The surface that this nanobody covered was mostly one face of a helix, together with a neighbouring loop and the very start of the chain. It belonged to a CRM domain-containing protein from Betaproteobacteria, and it offered a hydrophobic patch bordered by charged side chains. All structures and binding effects described here are computed predictions, and experiments might tell a different story.

Target sequence: MKSLSSAERRLLKARAHALRPVVTVGNQRLSASLLKEIETSLRAHDLIKIRVTGDDRDLRQAVLGEICNRTGASPVQHIGKILVVYRENTEPPAPAPKKRAVRKQPRRAKRSFQNT

Starting nanobody: QVQLQESGGGLVQPGGSLRLSCAASGFTVDPSYSSWVRQAPGEGREWVSSIRTRDDSTYYADSVKGRFTIARDNVKNTLYLLMDSLKSDDTAVYYCAKVVFDEETGEVSLYWGQGTQVTVSS

Folding the sequences together gives this model.
Amino acid sequence: MKSLSSAERRLLKARAHALRPVVTVGNQRLSASLLKEIETSLRAHDLIKIRVTGDDRDLRQAVLGEICNRTGASPVQHIGKILVVYRENTEPPAPAPKKRAVRKQPRRAKRSFQNT
Amino acid sequence: QVQLQESGGGLVQPGGSLRLSCAASGFTVDPSYSSWVRQAPGEGREWVSSIRTRDDSTYYADSVKGRFTIARDNVKNTLYLLMDSLKSDDTAVYYCAKVVFDEETGEVSLYWGQGTQVTVSS
């Protein structure tokens, strides 16, 4: 796991602002399939946003730590029920997200813009 | 029956030192991550320090960096917080917290001790 400088963390936070969550973690569970989905997302994108349900901030922080422990990602941010993690990837991201231009209002307004 | 028991708190003068201990028992899966969290009277909980079991990476709140050291002893199954250069602002109840990940169920669980009082009197 790489240590992030203060400058790197600030840039990553700015990038994360426009992202949509790629997965939701509920009931404090990181199932094998969910961890695989997170891993797949980190291979496709070096920076991802994860939603975590639950009212206990300490437990949400524990989930963030465990995700980073399992994937080797660095924690970037924990605000409310949103977690942001970063893992440098030597492979280029597969597609540029064409749907960024529609994040304000697409015609059918939907959107998962990160991978499957 | 997971049990976490903190000890080592007490009354100390400003500039003094204390070592807190957290003895753990009853875990069937090793915790992946262990933390110290403190709470001053009338305030919310404040995270102090963490250590990750996998590689012993350590993390500290800015308010304690350079003064506090987290460590663990796997043989004794004990977590430590070495506190140096204590200030009145460090007065709080200090809690040990541990995270367990159950790979079979996918559950992430958080366990707390009862806390130990640290009082720094000027």

In the starting model, the binder's third recognition loop, CDR3, laid F101 and V108 between the target's loop and helix, around L30 and E66. Binder E103 and R45 formed salt bridges with target R70 and D58, respectively, while CDR1 and CDR2 met the helix around G65, E66 and N69. Each round mutated the current lead, the best design up to that point.

Round 1 introduced V29->S in CDR1, and the modelled interface improved. Neither valine nor serine made lasting contact with the target, so the contacts do not explain the gain. The mutation was carried forward.

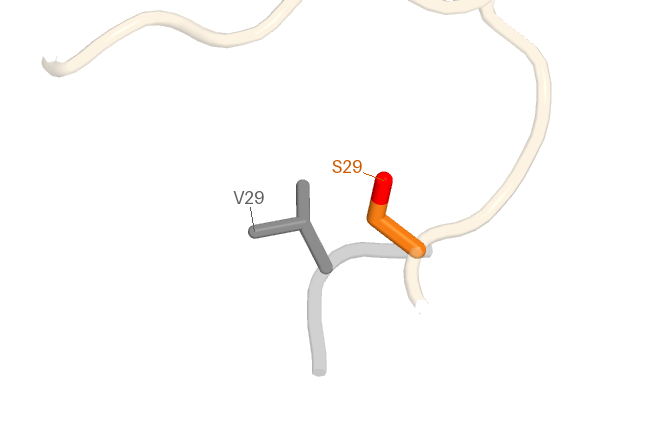
V29->S, with the old side chain in gray and the new one in orange; target residues, blue in close-ups, are too distant to be drawn here. Only one of the repeated predictions is pictured each time, with dashes for its possible hydrogen bonds; the text follows the consensus of the predictions, so the two can differ.

In round 2, S32->N was predicted to diminish binding. Both versions of this CDR1 residue hydrogen-bonded to target E66, so the larger amide may simply have fitted less comfortably than serine's hydroxyl. Serine stayed.

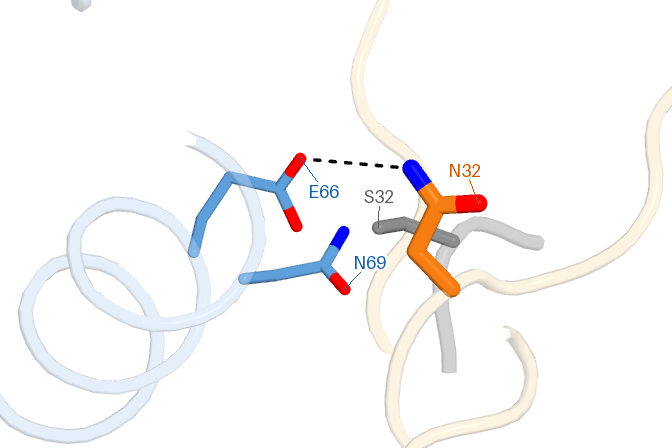
S32->N beside target E66 and N69.

With G106->N/E107->D in round 3, the modelled interface deteriorated. In CDR3, N106 kept glycine's backbone hydrogen bond to target L30 and added packing against L30 and S31. D107 formed a salt bridge with target R29, which E107 had only grazed. However, binder E103 lost its packing against target R70, so the new contacts may have come at a cost elsewhere in the loop. Neither mutation could be blamed alone, and both were dropped.

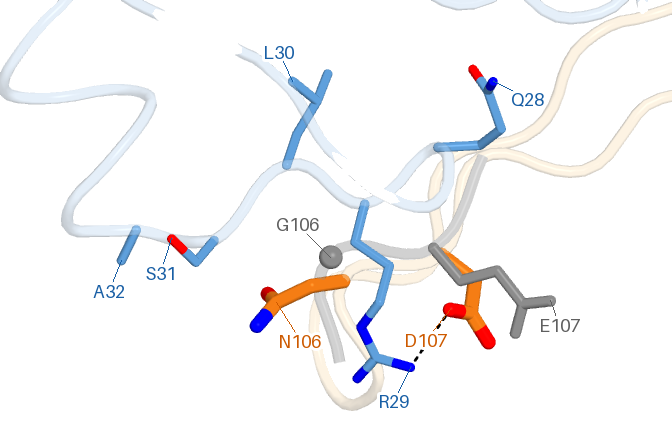
G106->N/E107->D along the target stretch from Q28 to A32.

Round 4, S32->K/Y59->L, was predicted to diminish binding sharply. Binder S32 had hydrogen-bonded to target E66, and Y59 in CDR2 had brushed target M1, but the variant could not be placed reliably and was discarded. Lysine might seem a natural partner for a glutamate, yet it is far longer than serine and may not have fitted. The loss of the tyrosine could also have contributed.

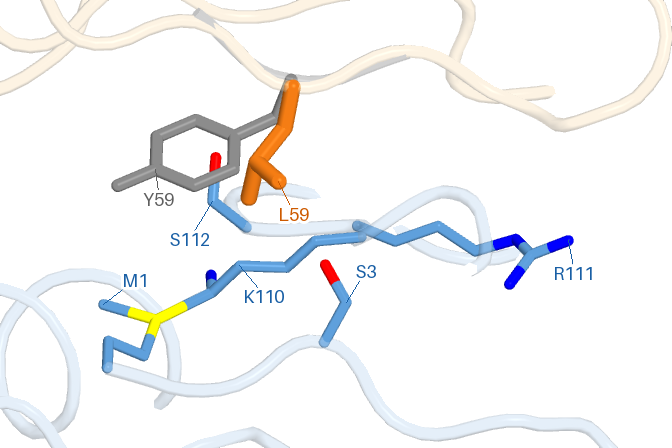
Y59->L, with the variant laid onto the earlier pose, near target M1, S3, K110, R111 and S112.

D30->E/R52->F, in round 5, was predicted to boost binding. Binder position 30 had no persistent target contact before or after. In CDR2, R52 had rested against target N69, whereas F52 also reached M1 and G65. An aromatic ring plausibly suited the methionine and the flat spot that glycine leaves on a helix, although this round alone could not divide the credit. Both mutations joined the current lead.

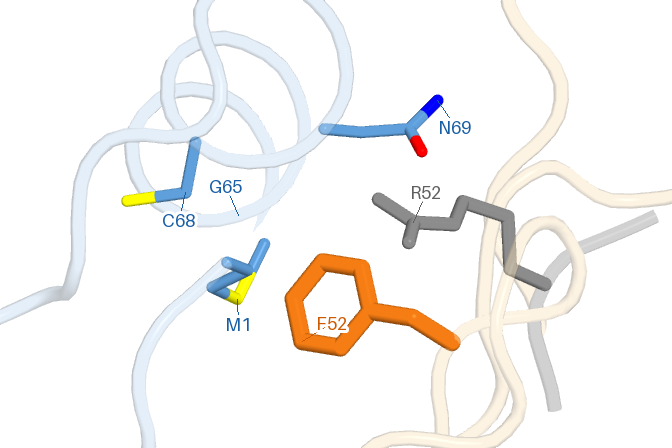
R52->F among target M1, G65, C68 and N69.

Round 6 made V108->G, and the modelled interface deteriorated badly. This CDR3 valine had nestled among target L30, A62, V63 and E66, and without it no dependable pose emerged. Glycine probably left the hydrophobic patch unfilled and made the loop floppier. Valine was retained.

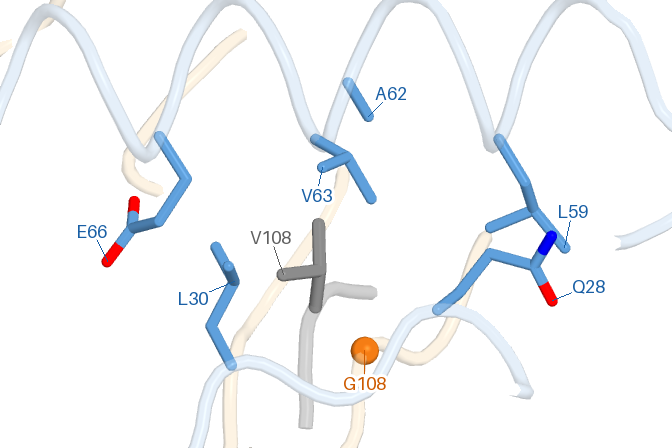
V108->G surrounded by target Q28, L30, L59, A62, V63 and E66.

After V100->F in round 7, the modelled interface improved. Neither residue at this CDR3 position engaged the target steadily. Elsewhere, target R9 lost both a salt bridge to binder D62 and a close approach to the like-charged binder K65. These opposing changes give no clear explanation, though the ring may have helped shape the loop. F100 became part of the current lead.

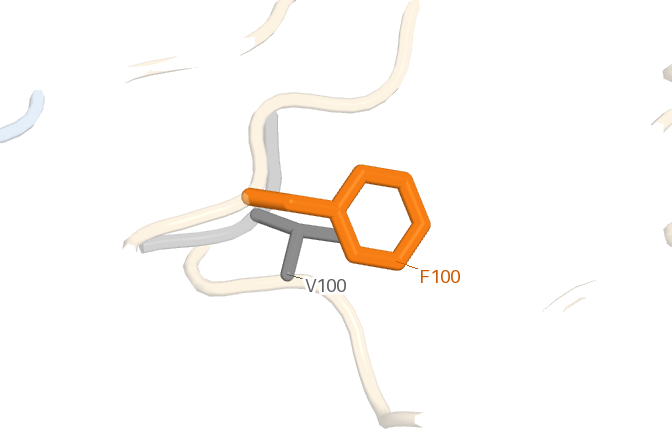
V100->F, with no target residue near enough to be drawn.

Round 8 tried G106->K and left predicted binding about the same. The backbone bond to target L30 survived, as a bond that needs no side chain can, and the lysine leaned on target S31. Binder E107 gained packing against target R29, while binder S32 lost a hydrogen bond that the current lead made to target N69. Glycine stayed in place.

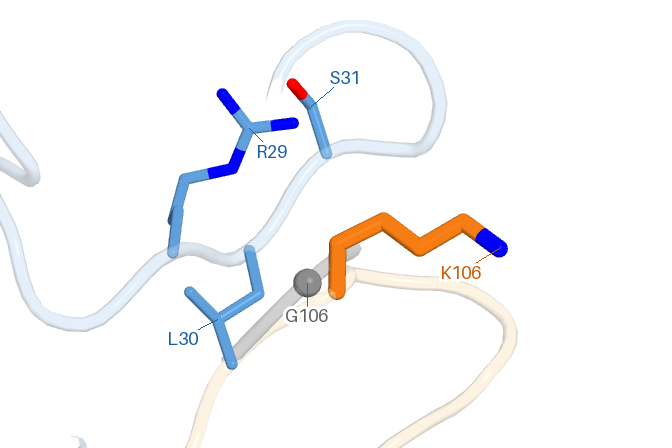
G106->K next to target R29, L30 and S31.

For F52->Q/E103->W in round 9, the modelled interface deteriorated severely. Q52 still lay against target M1 and N69, as F52 had, but W103 gave up the salt bridge to target R70 and found no stable replacement. The bond from binder S32 to target N69 also disappeared. Losing the charge pair is a plausible cause, but the ring at 52 went at the same time. The pair was rejected.

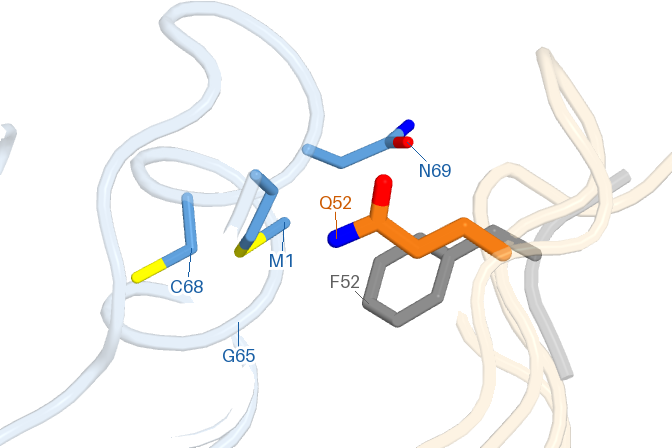
F52->Q with target M1, G65, C68 and N69.

In round 10, S32->E was predicted to diminish binding greatly. Serine had hydrogen-bonded to target E66 and N69, whereas the glutamate variant had no trustworthy placement and was set aside. A longer side chain probably crowded the site, with repulsion from E66 perhaps adding to the trouble.

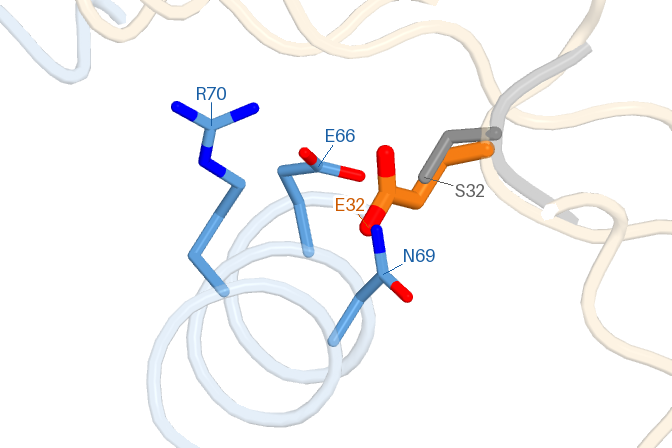
S32->E, with the variant laid onto the earlier pose, beside target E66, N69 and R70.

Y33->Q in round 11 made little difference to predicted binding. Glutamine reproduced the CDR1 tyrosine's hydrogen bond to the backbone of target A62 and its packing against G65. Binder framework residue W47 picked up contacts with target D58 and Q61, while binder S32 lost its bond to target N69 and binder Y59 let go of target M1. Gains and losses may have cancelled, and the current lead stood.

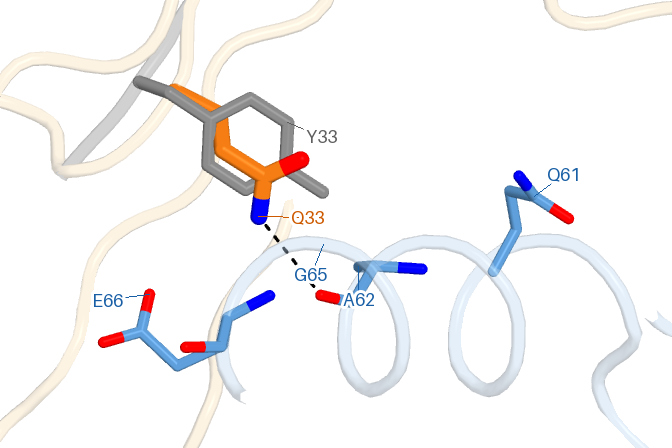
Y33->Q facing target Q61, A62, G65 and E66.

Round 12 brought G106->E, and the modelled interface held roughly level. The glutamate preserved the backbone bond to target L30 and added a salt bridge to R29, packing against S31 and a hydrogen bond to the backbone of A32. In exchange, binder T105 and S32 lost their bonds to target R29 and N69, respectively. A better-connected residue did not make a better design, and it was not kept.

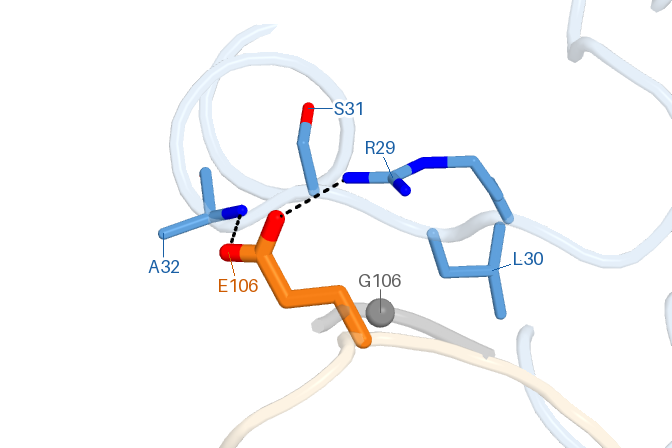
G106->E alongside target R29, L30, S31 and A32.

With Y33->F in round 13, predicted binding was essentially unchanged. Removing the hydroxyl removed the bond to the backbone of target A62, but the ring still covered G65, suggesting that this hydrogen bond was dispensable. The current lead kept its tyrosine.

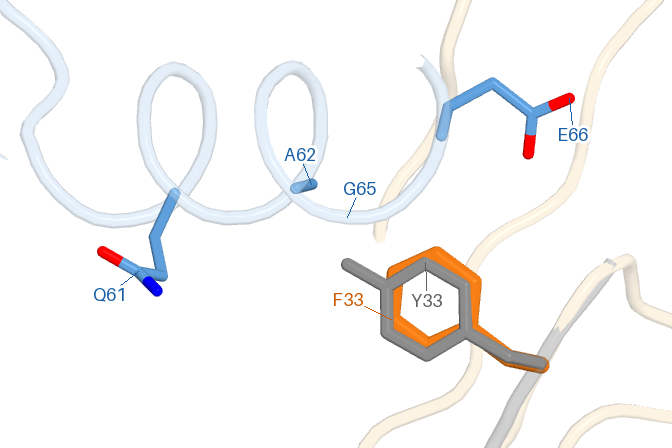
Y33->F facing target Q61, A62, G65 and E66.

Round 14 tested S32->H, which was predicted to diminish binding steeply. Histidine hydrogen-bonded to target E66 and N69 just as serine had, and packed against them too, so the contacts alone do not account for the drop. Every replacement tried here was larger than serine, which points to limited room. Serine again remained.

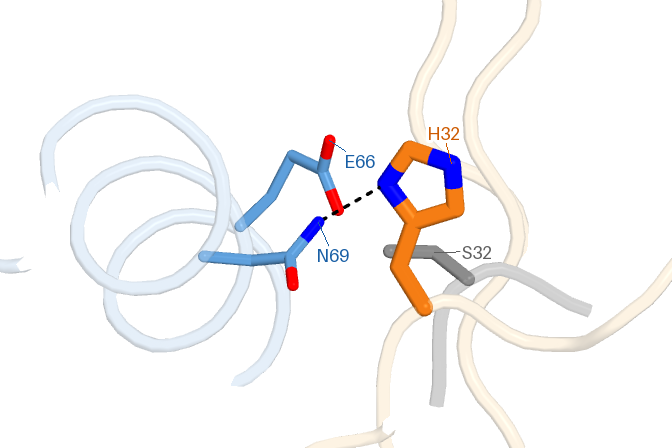
S32->H beside target E66 and N69.

When round 15 applied F52->R, the modelled interface deteriorated. Arginine kept the contact with target N69 but not with M1, and binder Y59 lost its hydrogen bond to the M1 backbone. Because binder E30 was still present, this reversal isolated position 52 and supported the idea that the ring had helped in round 5. F52 stayed.

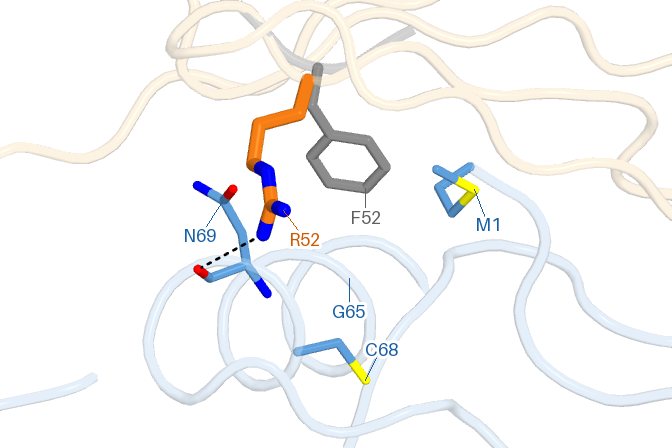
F52->R among target M1, G65, C68 and N69.

E107->S, in round 16, had no appreciable effect on predicted binding. The CDR3 glutamate had only skimmed target Q28 and R29, and serine just reached Q28. The charge apparently contributed little, and the current lead was left as it was.

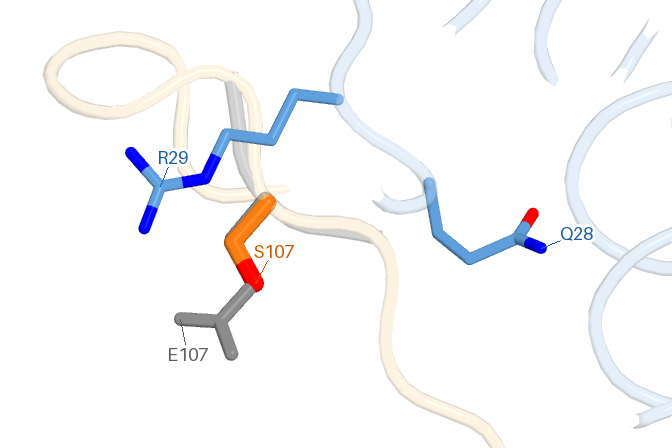
E107->S near target Q28 and R29.

Round 17 combined F52->T/G106->W and was predicted to diminish binding. The short threonine lost target M1 and scarcely reached N69. Tryptophan kept the backbone bond to target L30 and spread over L30, S31 and A32. Since position 106 had accepted lysine and glutamate, the lost packing at 52 seems the likelier cause, though the tryptophan's bulk was never tested alone. Neither was adopted.

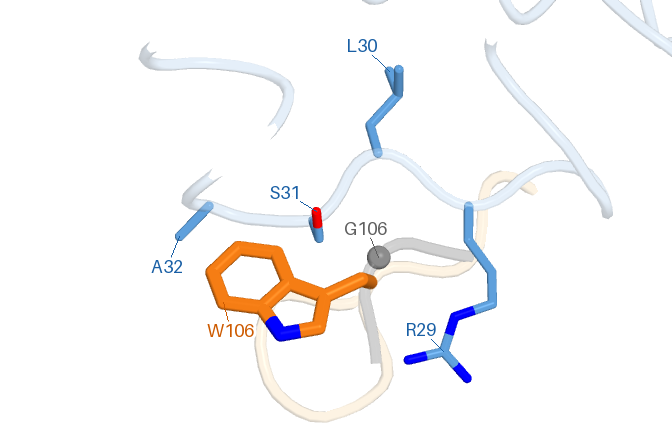
G106->W against target R29, L30, S31 and A32.

In round 18, F52->Y left the modelled interface about as good as before. Tyrosine lay against target M1 and N69 as phenylalanine had, and its hydroxyl bonded to the backbone of G65 without evident benefit. The shared ring appeared to be what mattered, and F52 was retained.

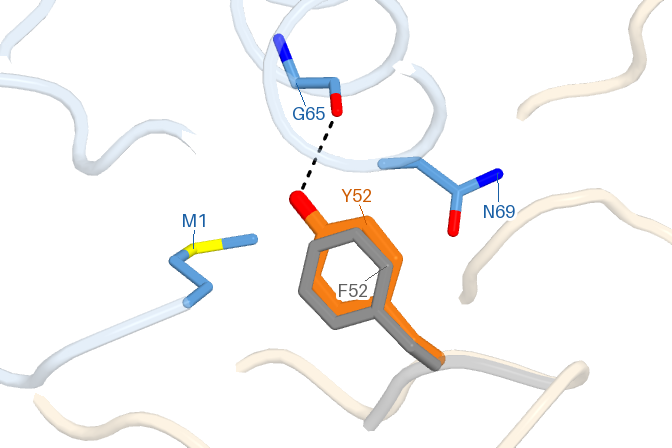
F52->Y with target M1, G65 and N69.

Under Y33->N/V108->E in round 19, the modelled interface deteriorated drastically, and the binder adopted a different pose. N33 met target H17 instead of A62 and G65, while E108 left the valine's patch around target L30 and V63 for a salt bridge with K49. The cost of burying a charge in that patch may have driven the move, though the asparagine could have played a part. The variant was discarded.

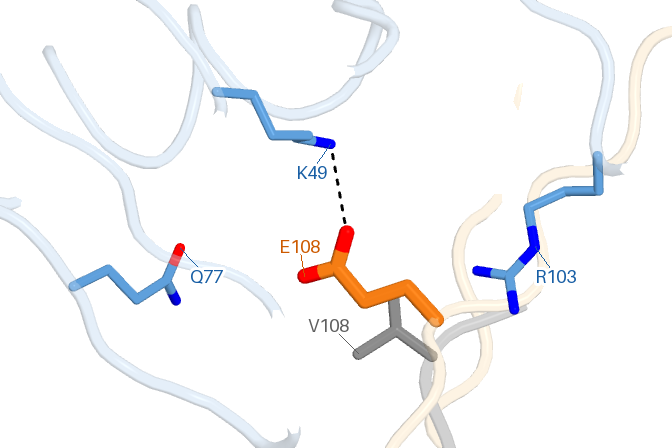
V108->E, with the old binder laid onto the new pose, near target K49, Q77 and R103.

The best design was therefore the one from round 7, carrying V29->S/D30->E/R52->F/V100->F. Its interface was modelled with confidence, and together the mutations were predicted to boost binding greatly over the start.

Final nanobody: QVQLQESGGGLVQPGGSLRLSCAASGFTSEPSYSSWVRQAPGEGREWVSSIFTRDDSTYYADSVKGRFTIARDNVKNTLYLLMDSLKSDDTAVYYCAKVFFDEETGEVSLYWGQGTQVTVSS

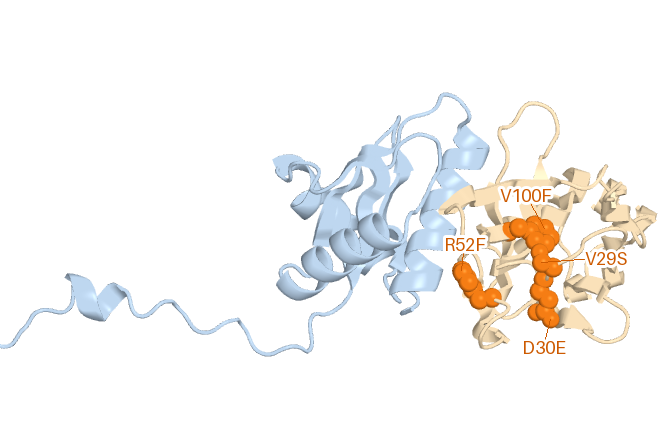
The final complex, with the target in pale blue, the binder in pale orange and the side chains that differ from the start as orange spheres.

Against this target, the predictions favored a hydrophobic CDR3 core, with binder V108 among target L30, A62 and V63, and binder F101, which was never varied, against target L30, L35, E66 and R70. Backbone hydrogen bonds held CDR3 along target Q28 to L30, and salt bridges from binder E103 and R45 to target R70 and D58 flanked the core. The models also preferred a small serine at binder position 32, facing target E66 and N69, and an aromatic ring at 52, either phenylalanine or tyrosine, against target M1 and N69. Binder S29 and F100 helped without steady target contact, while positions 33, 106 and 107 tolerated the single mutations tried but gained nothing from them.

The predictions argued against enlarging binder residue 32, removing the ring at 52 or stripping the side chain from 108. On the weaker evidence of paired mutations, they also argued against a charge at 108 and the loss of the acid at 103. Extra contacts along the target's loop were not enough to improve predicted binding, and they often came with the loss of contacts already in place.